How does a small protein hold on to a stretch of helices where greasy side chains lie among charged and polar ones? It has to cover the hydrocarbon without stranding those polar groups away from water or a partner. That was the problem posed to a 63-residue minibinder by the flagellar protein FlgN from Bacillaceae.

Target sequence: MQAEKLIQTLEKLLQLHQNLHKITLQKTESLKSENVEQIKELLKKEQMFLQAIKQIEAERIQETITFLGSEGDLTLSACIEKAKGEQKESLKVIAKEFKETMDKLKEANLLNRELTQQALQFVSISLDMLMPQESFTNYQRPDQNQTQTEKRRRSLFDSQV

Starting binder: QDAEESEETAERIREIAEALEERLEKLDDDDEFERKLKEAAKEYLEVMLVNPTIEQYIPKFKL

Every structure here was predicted, and every verdict on binding was inferred from those models, with nothing measured. Each variant was made from the best design so far, called the parent. Residues belong to the binder unless marked as the target's.

I13V/I16L/L27Q/L63T scored far below the starting design. The two isoleucines had lain along the target helix from R113 to L120, L27 against target M131, and L63 among target L10, R60, L76 and F98. Making all four smaller or more polar probably cost hydrophobic burial, but the variant could not be placed reliably enough to check.

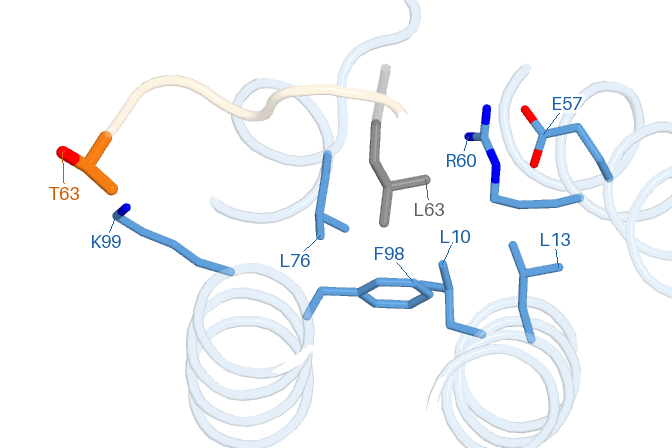
L63T laid onto the parent's pose near target L10, L76 and F98, with the old side chain gray, the new one orange and target residues blue. Throughout, dashed lines are the polar contacts of just the one model drawn; the description keeps to bonds found in a majority of the models.

E43D/V50A scored level with the parent and was not kept. The shorter acid preserved the salt bridge to target K40, while alanine only grazed target L43, where valine had packed. A little less packing seemed tolerable here.

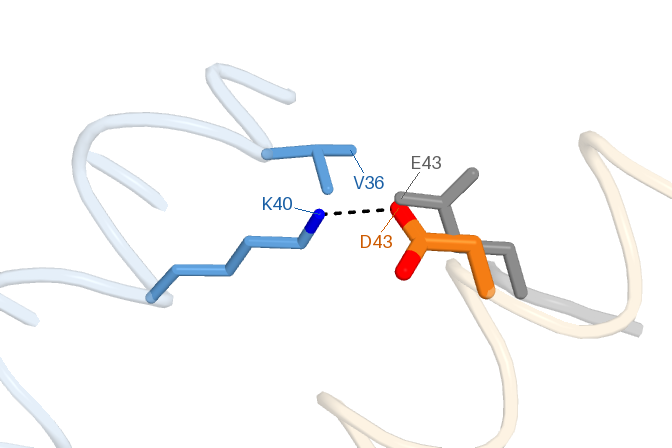
E43D beside target V36 and K40.

R12K/E34K/F61E/L63I was a poorer predicted binder. F61 had nestled against target H17, F98 and M102, an unpromising place for a carboxylate. That made F61E a suspect, though the other three positions had also touched the target and no trustworthy pose emerged.

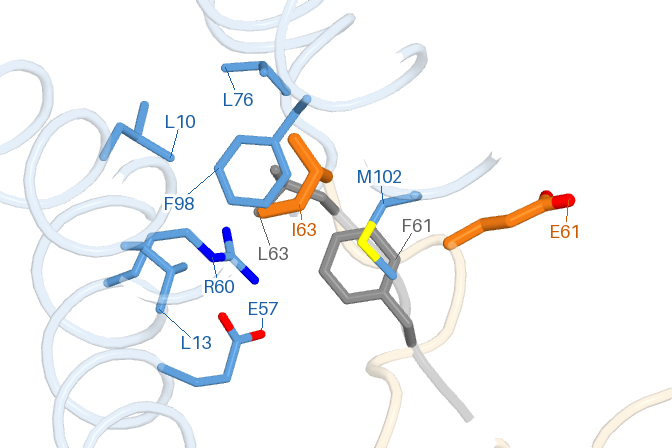
L63I and F61E near target L10, L76, F98 and M102.

A17G/L49F/E55D/Y57E made little difference, and the parent stayed. E57 lost tyrosine's hydrogen bond to target H17 but formed a salt bridge with target K54, while D55 retained the bridge to target R113. The binder shifted, and gains may have offset losses.

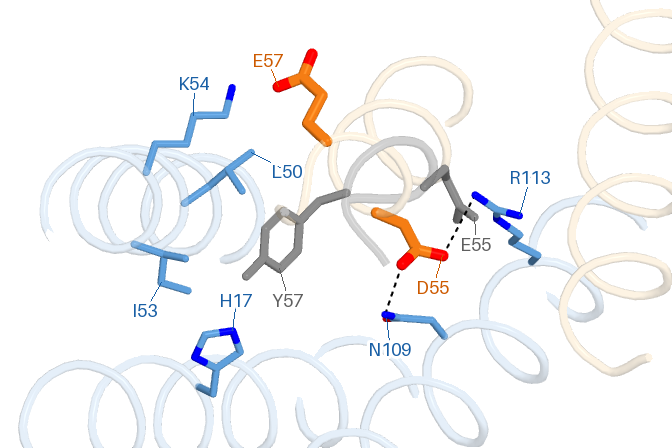
Y57E and E55D with target H17, L50, K54, N109 and R113.

A10D/E22M/N51T/L63K also scored about the same and was set aside. In a shifted pose, K63 gave up leucine's hydrophobic contacts and merely brushed target S77. A new salt bridge from D10 to target R113 perhaps compensated.

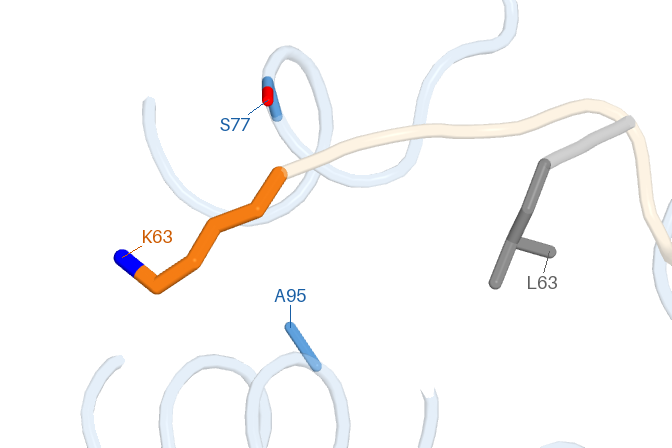
L63K near target S77 and A95, with the old binder laid onto the new pose.

E25D/D29E/V50M/E55D scored above the parent and replaced it. Positions 25 and 29 had no lasting target contact. The longer, flexible M50 still leaned on target L43, and D55 added a hydrogen bond to target N109 while staying paired with target R113. These two were the likelier contributors, although E55D had already appeared in a neutral variant.

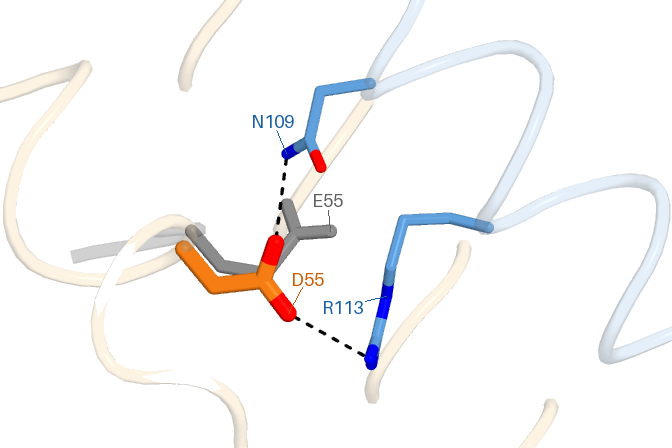
E55D with target N109 and R113.

R23A/E34M/M48F/L49I scored below this new parent. Removing R23 erased hydrogen bonds to target S124 and a salt bridge to target D128, and position 34 let go of target M131. Fresh nonpolar contacts, from A23 to target M131 and F136 and from F48 to target A119, apparently fell short of repaying that.

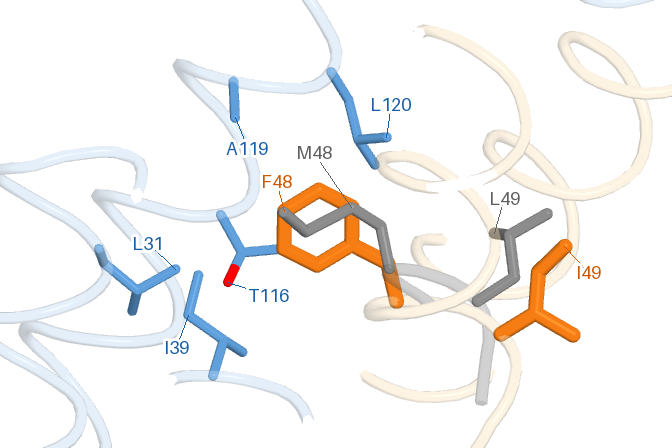
M48F and L49I near target L31, T116, A119 and L120.

E39K/Q56L gave a poorer predicted binder too. Neither position held the target before or after, yet the pose moved, separating I54 from target L20 and Y57 from target L50 and breaking the D55 hydrogen bond. Local contacts did not explain the movement.

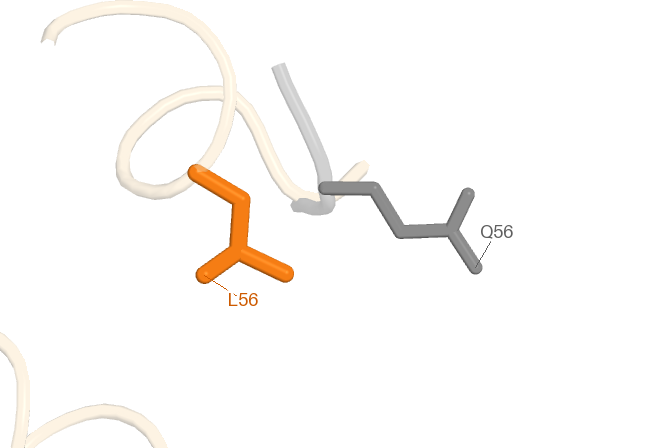
Q56L, with no target residue near enough to draw.

E21F/L45V/T53S/Y57H was a better predicted binder and became the parent. V45 stayed on target L120, while H57 kept target L50 but lost target H17 and I53. Elsewhere, N51 gained a hydrogen bond to target T116, I54 reached target L50, and F61 reached target L10. Smaller side chains may have let the third helix settle differently, but no mutation was tested alone.

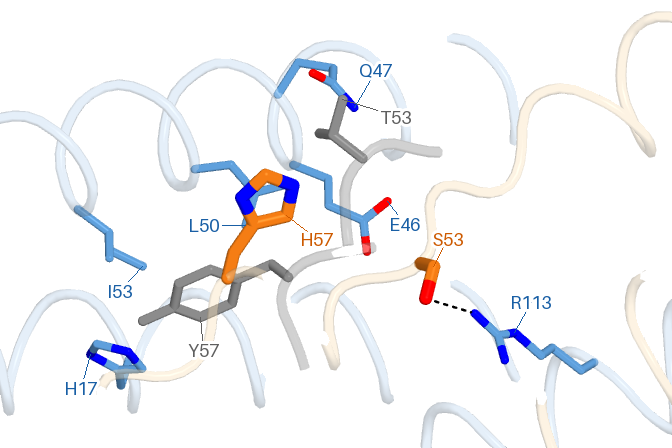
Y57H and T53S with target H17, L50, I53 and R113.

With L24E/L37F, the design scored far below the parent. Both leucines had rested on target L127. A charge and a bulky ring plausibly spoiled that nonpolar patch, though the resulting pose was too uncertain to read.

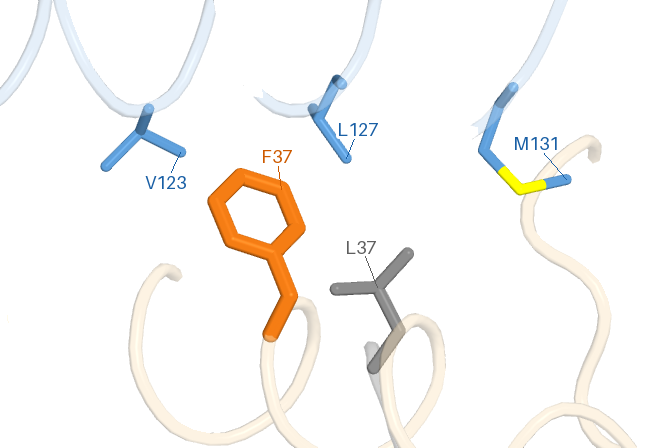
L37F laid onto the parent's pose near target V123, L127 and M131.

S53W/K62N roughly tied with the parent and was dropped. Tryptophan skimmed target R113 just as serine had. N62 gained contact with target T75 and a main-chain hydrogen bond to target L76, with no evident benefit.

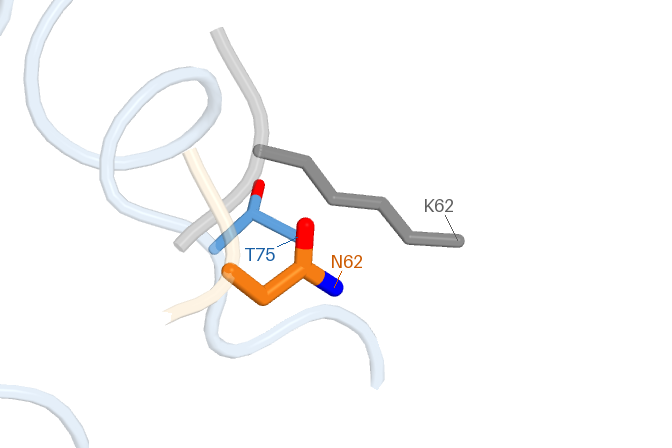
K62N beside target T75.

I54H alone left the standing essentially unchanged, so I54 remained. Histidine exchanged packing against target E46 and L50 for packing and a hydrogen bond at target N109, suggesting that this position could use either nonpolar or polar neighbors.

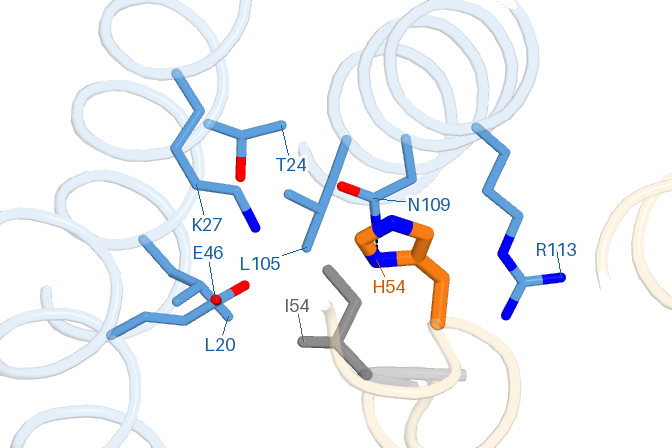
I54H among target L20, K27, E46, L105 and N109.

L20F/L24E/L27G/F61L was a far poorer predicted binder. The three leucines had covered target L120, V123, S124, L127 and M131, and F61 had met the patch around target F98. No dependable pose was found, so blame could not be divided, but both variants carrying L24E had now fallen sharply.

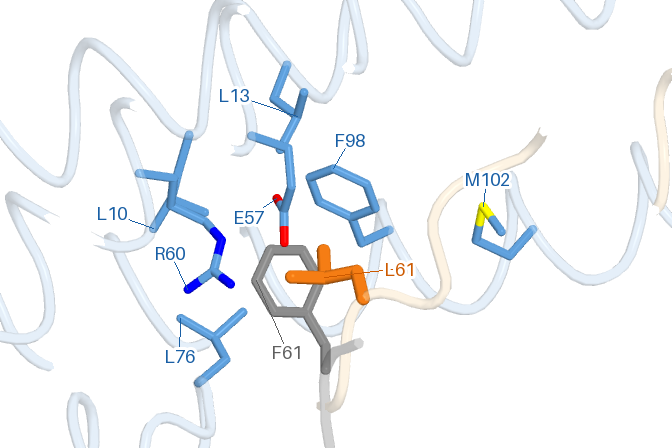
F61L near target L10, L76, F98 and M102.

L20F/I54E/D55E/K62R likewise scored far below the parent, with its placement unresolved. Phenylalanine might have crowded the spot by target L120 and V123 that leucine had filled, and E54 might have been repelled by target E46, which isoleucine had touched.

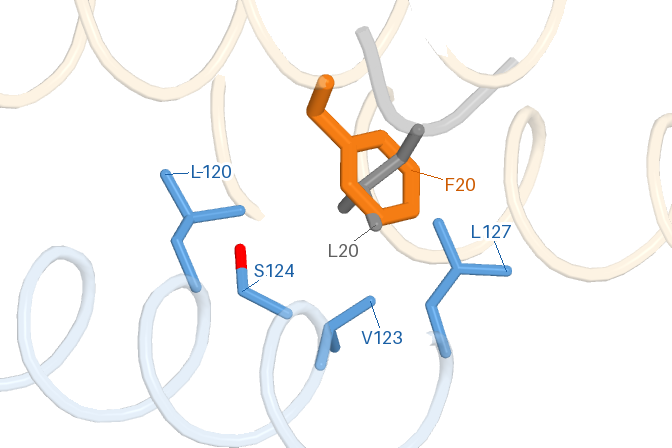
L20F with target L120, V123, S124 and L127.

M48L by itself scored above the parent and was carried forward. Leucine gave up target L31 but held target T116, A119 and L120, perhaps fitting them with less flexibility to lose than methionine. The effects spread: H57 hydrogen-bonded to target H17 and I54 regained target L20, while N51 lost its hydrogen bonds to target K27 and T116.

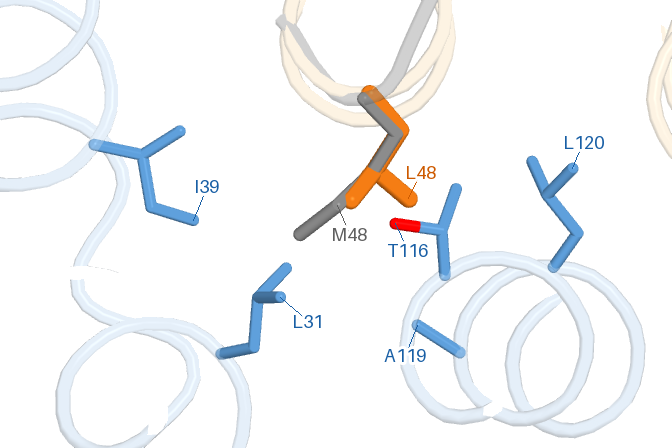
M48L near target L31, T116, A119 and L120.

E11A scored on a par with the parent and was not adopted. Neither side chain had a persistent target contact.

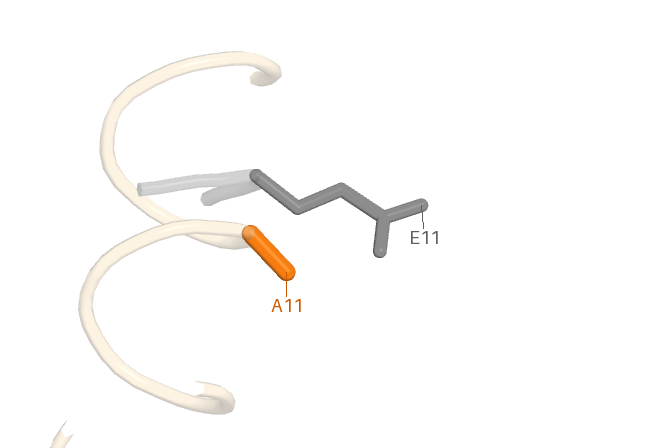
E11A, with no target residue within drawing range.

I16E/V47A made a much poorer predicted binder. E16 hydrogen-bonded to target Q117 but lost target L120 and Q121, and A47 no longer reached target V36 and I39. Both helices thus shed hydrophobic contact, probably prompting the accompanying shift in pose.

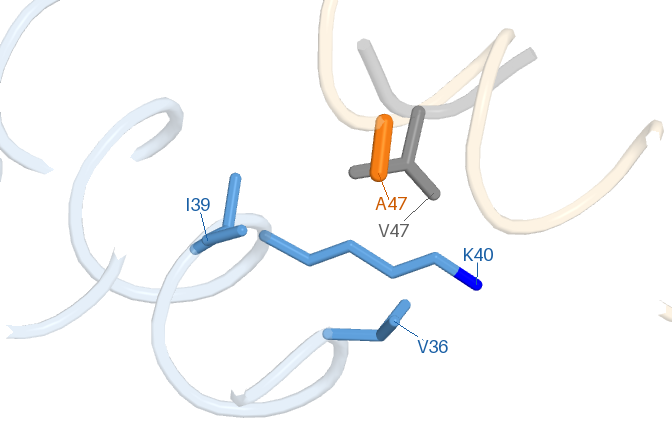
V47A beside target V36, I39 and K40.

L48W/P52Y scored above the parent and was kept. The large indole left target T116 and A119, retained target L120 and picked up F157 in a target loop. As the binder repositioned, I16 met target L156 and K26 met target M131, while D2, T9 and R12 lost contacts. Y52 had no stable target partner, but replacing a helical proline could have mattered, so tryptophan could not take sole credit.

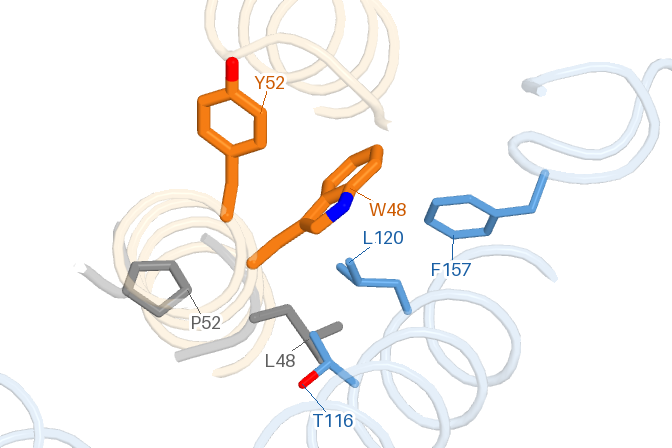
L48W and P52Y with target T116, L120 and F157, the old binder laid onto the new pose.

That variant was the best overall and a far better predicted binder than the start. It carried E21F/E25D/D29E/L45V/M48W/V50M/P52Y/T53S/E55D/Y57H, and its interface was modelled with confidence.

Final binder: QDAEESEETAERIREIAEALFERLDKLDEDDEFERKLKEAAKEYVEVWLMNYSIDQHIPKFKL

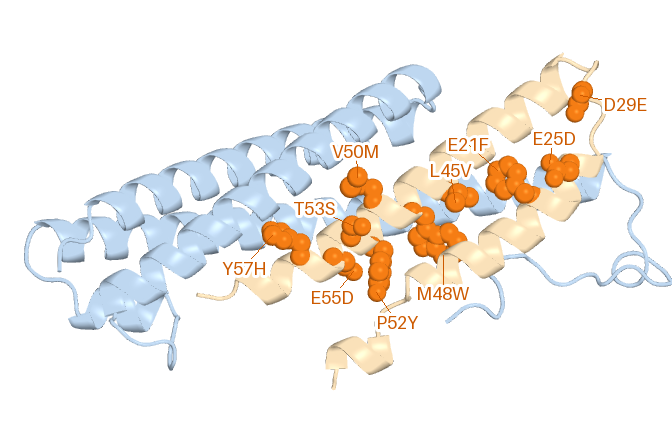
The final complex, with the target pale blue, the binder pale orange and side chains that differ from the start as orange spheres.

The predictions favored broad hydrophobic coverage of this target. In the final model, L20, L24, L27 and L37 covered the target helix from V123 to L130, and I16 met target L156. Y44 and V47 lay against target L31, M50 against target L43, and I58, F61 and L63 around target F98 and M102. Position 48 suited a hydrophobe on target L120: leucine beat methionine directly, and tryptophan did better still alongside Y52.

The favored polar residues had specific partners: R23 with target D128, N51 with target K27 and T116, D55 with target R113, and H57 with target H17. Positions 11, 53 and 62 tolerated the changes tried. The predictions argued against acids at 16, 24 and 61, phenylalanine at 20 and 37, and trimming R23, L27 or V47, although each of those warnings came from mutations made in combination.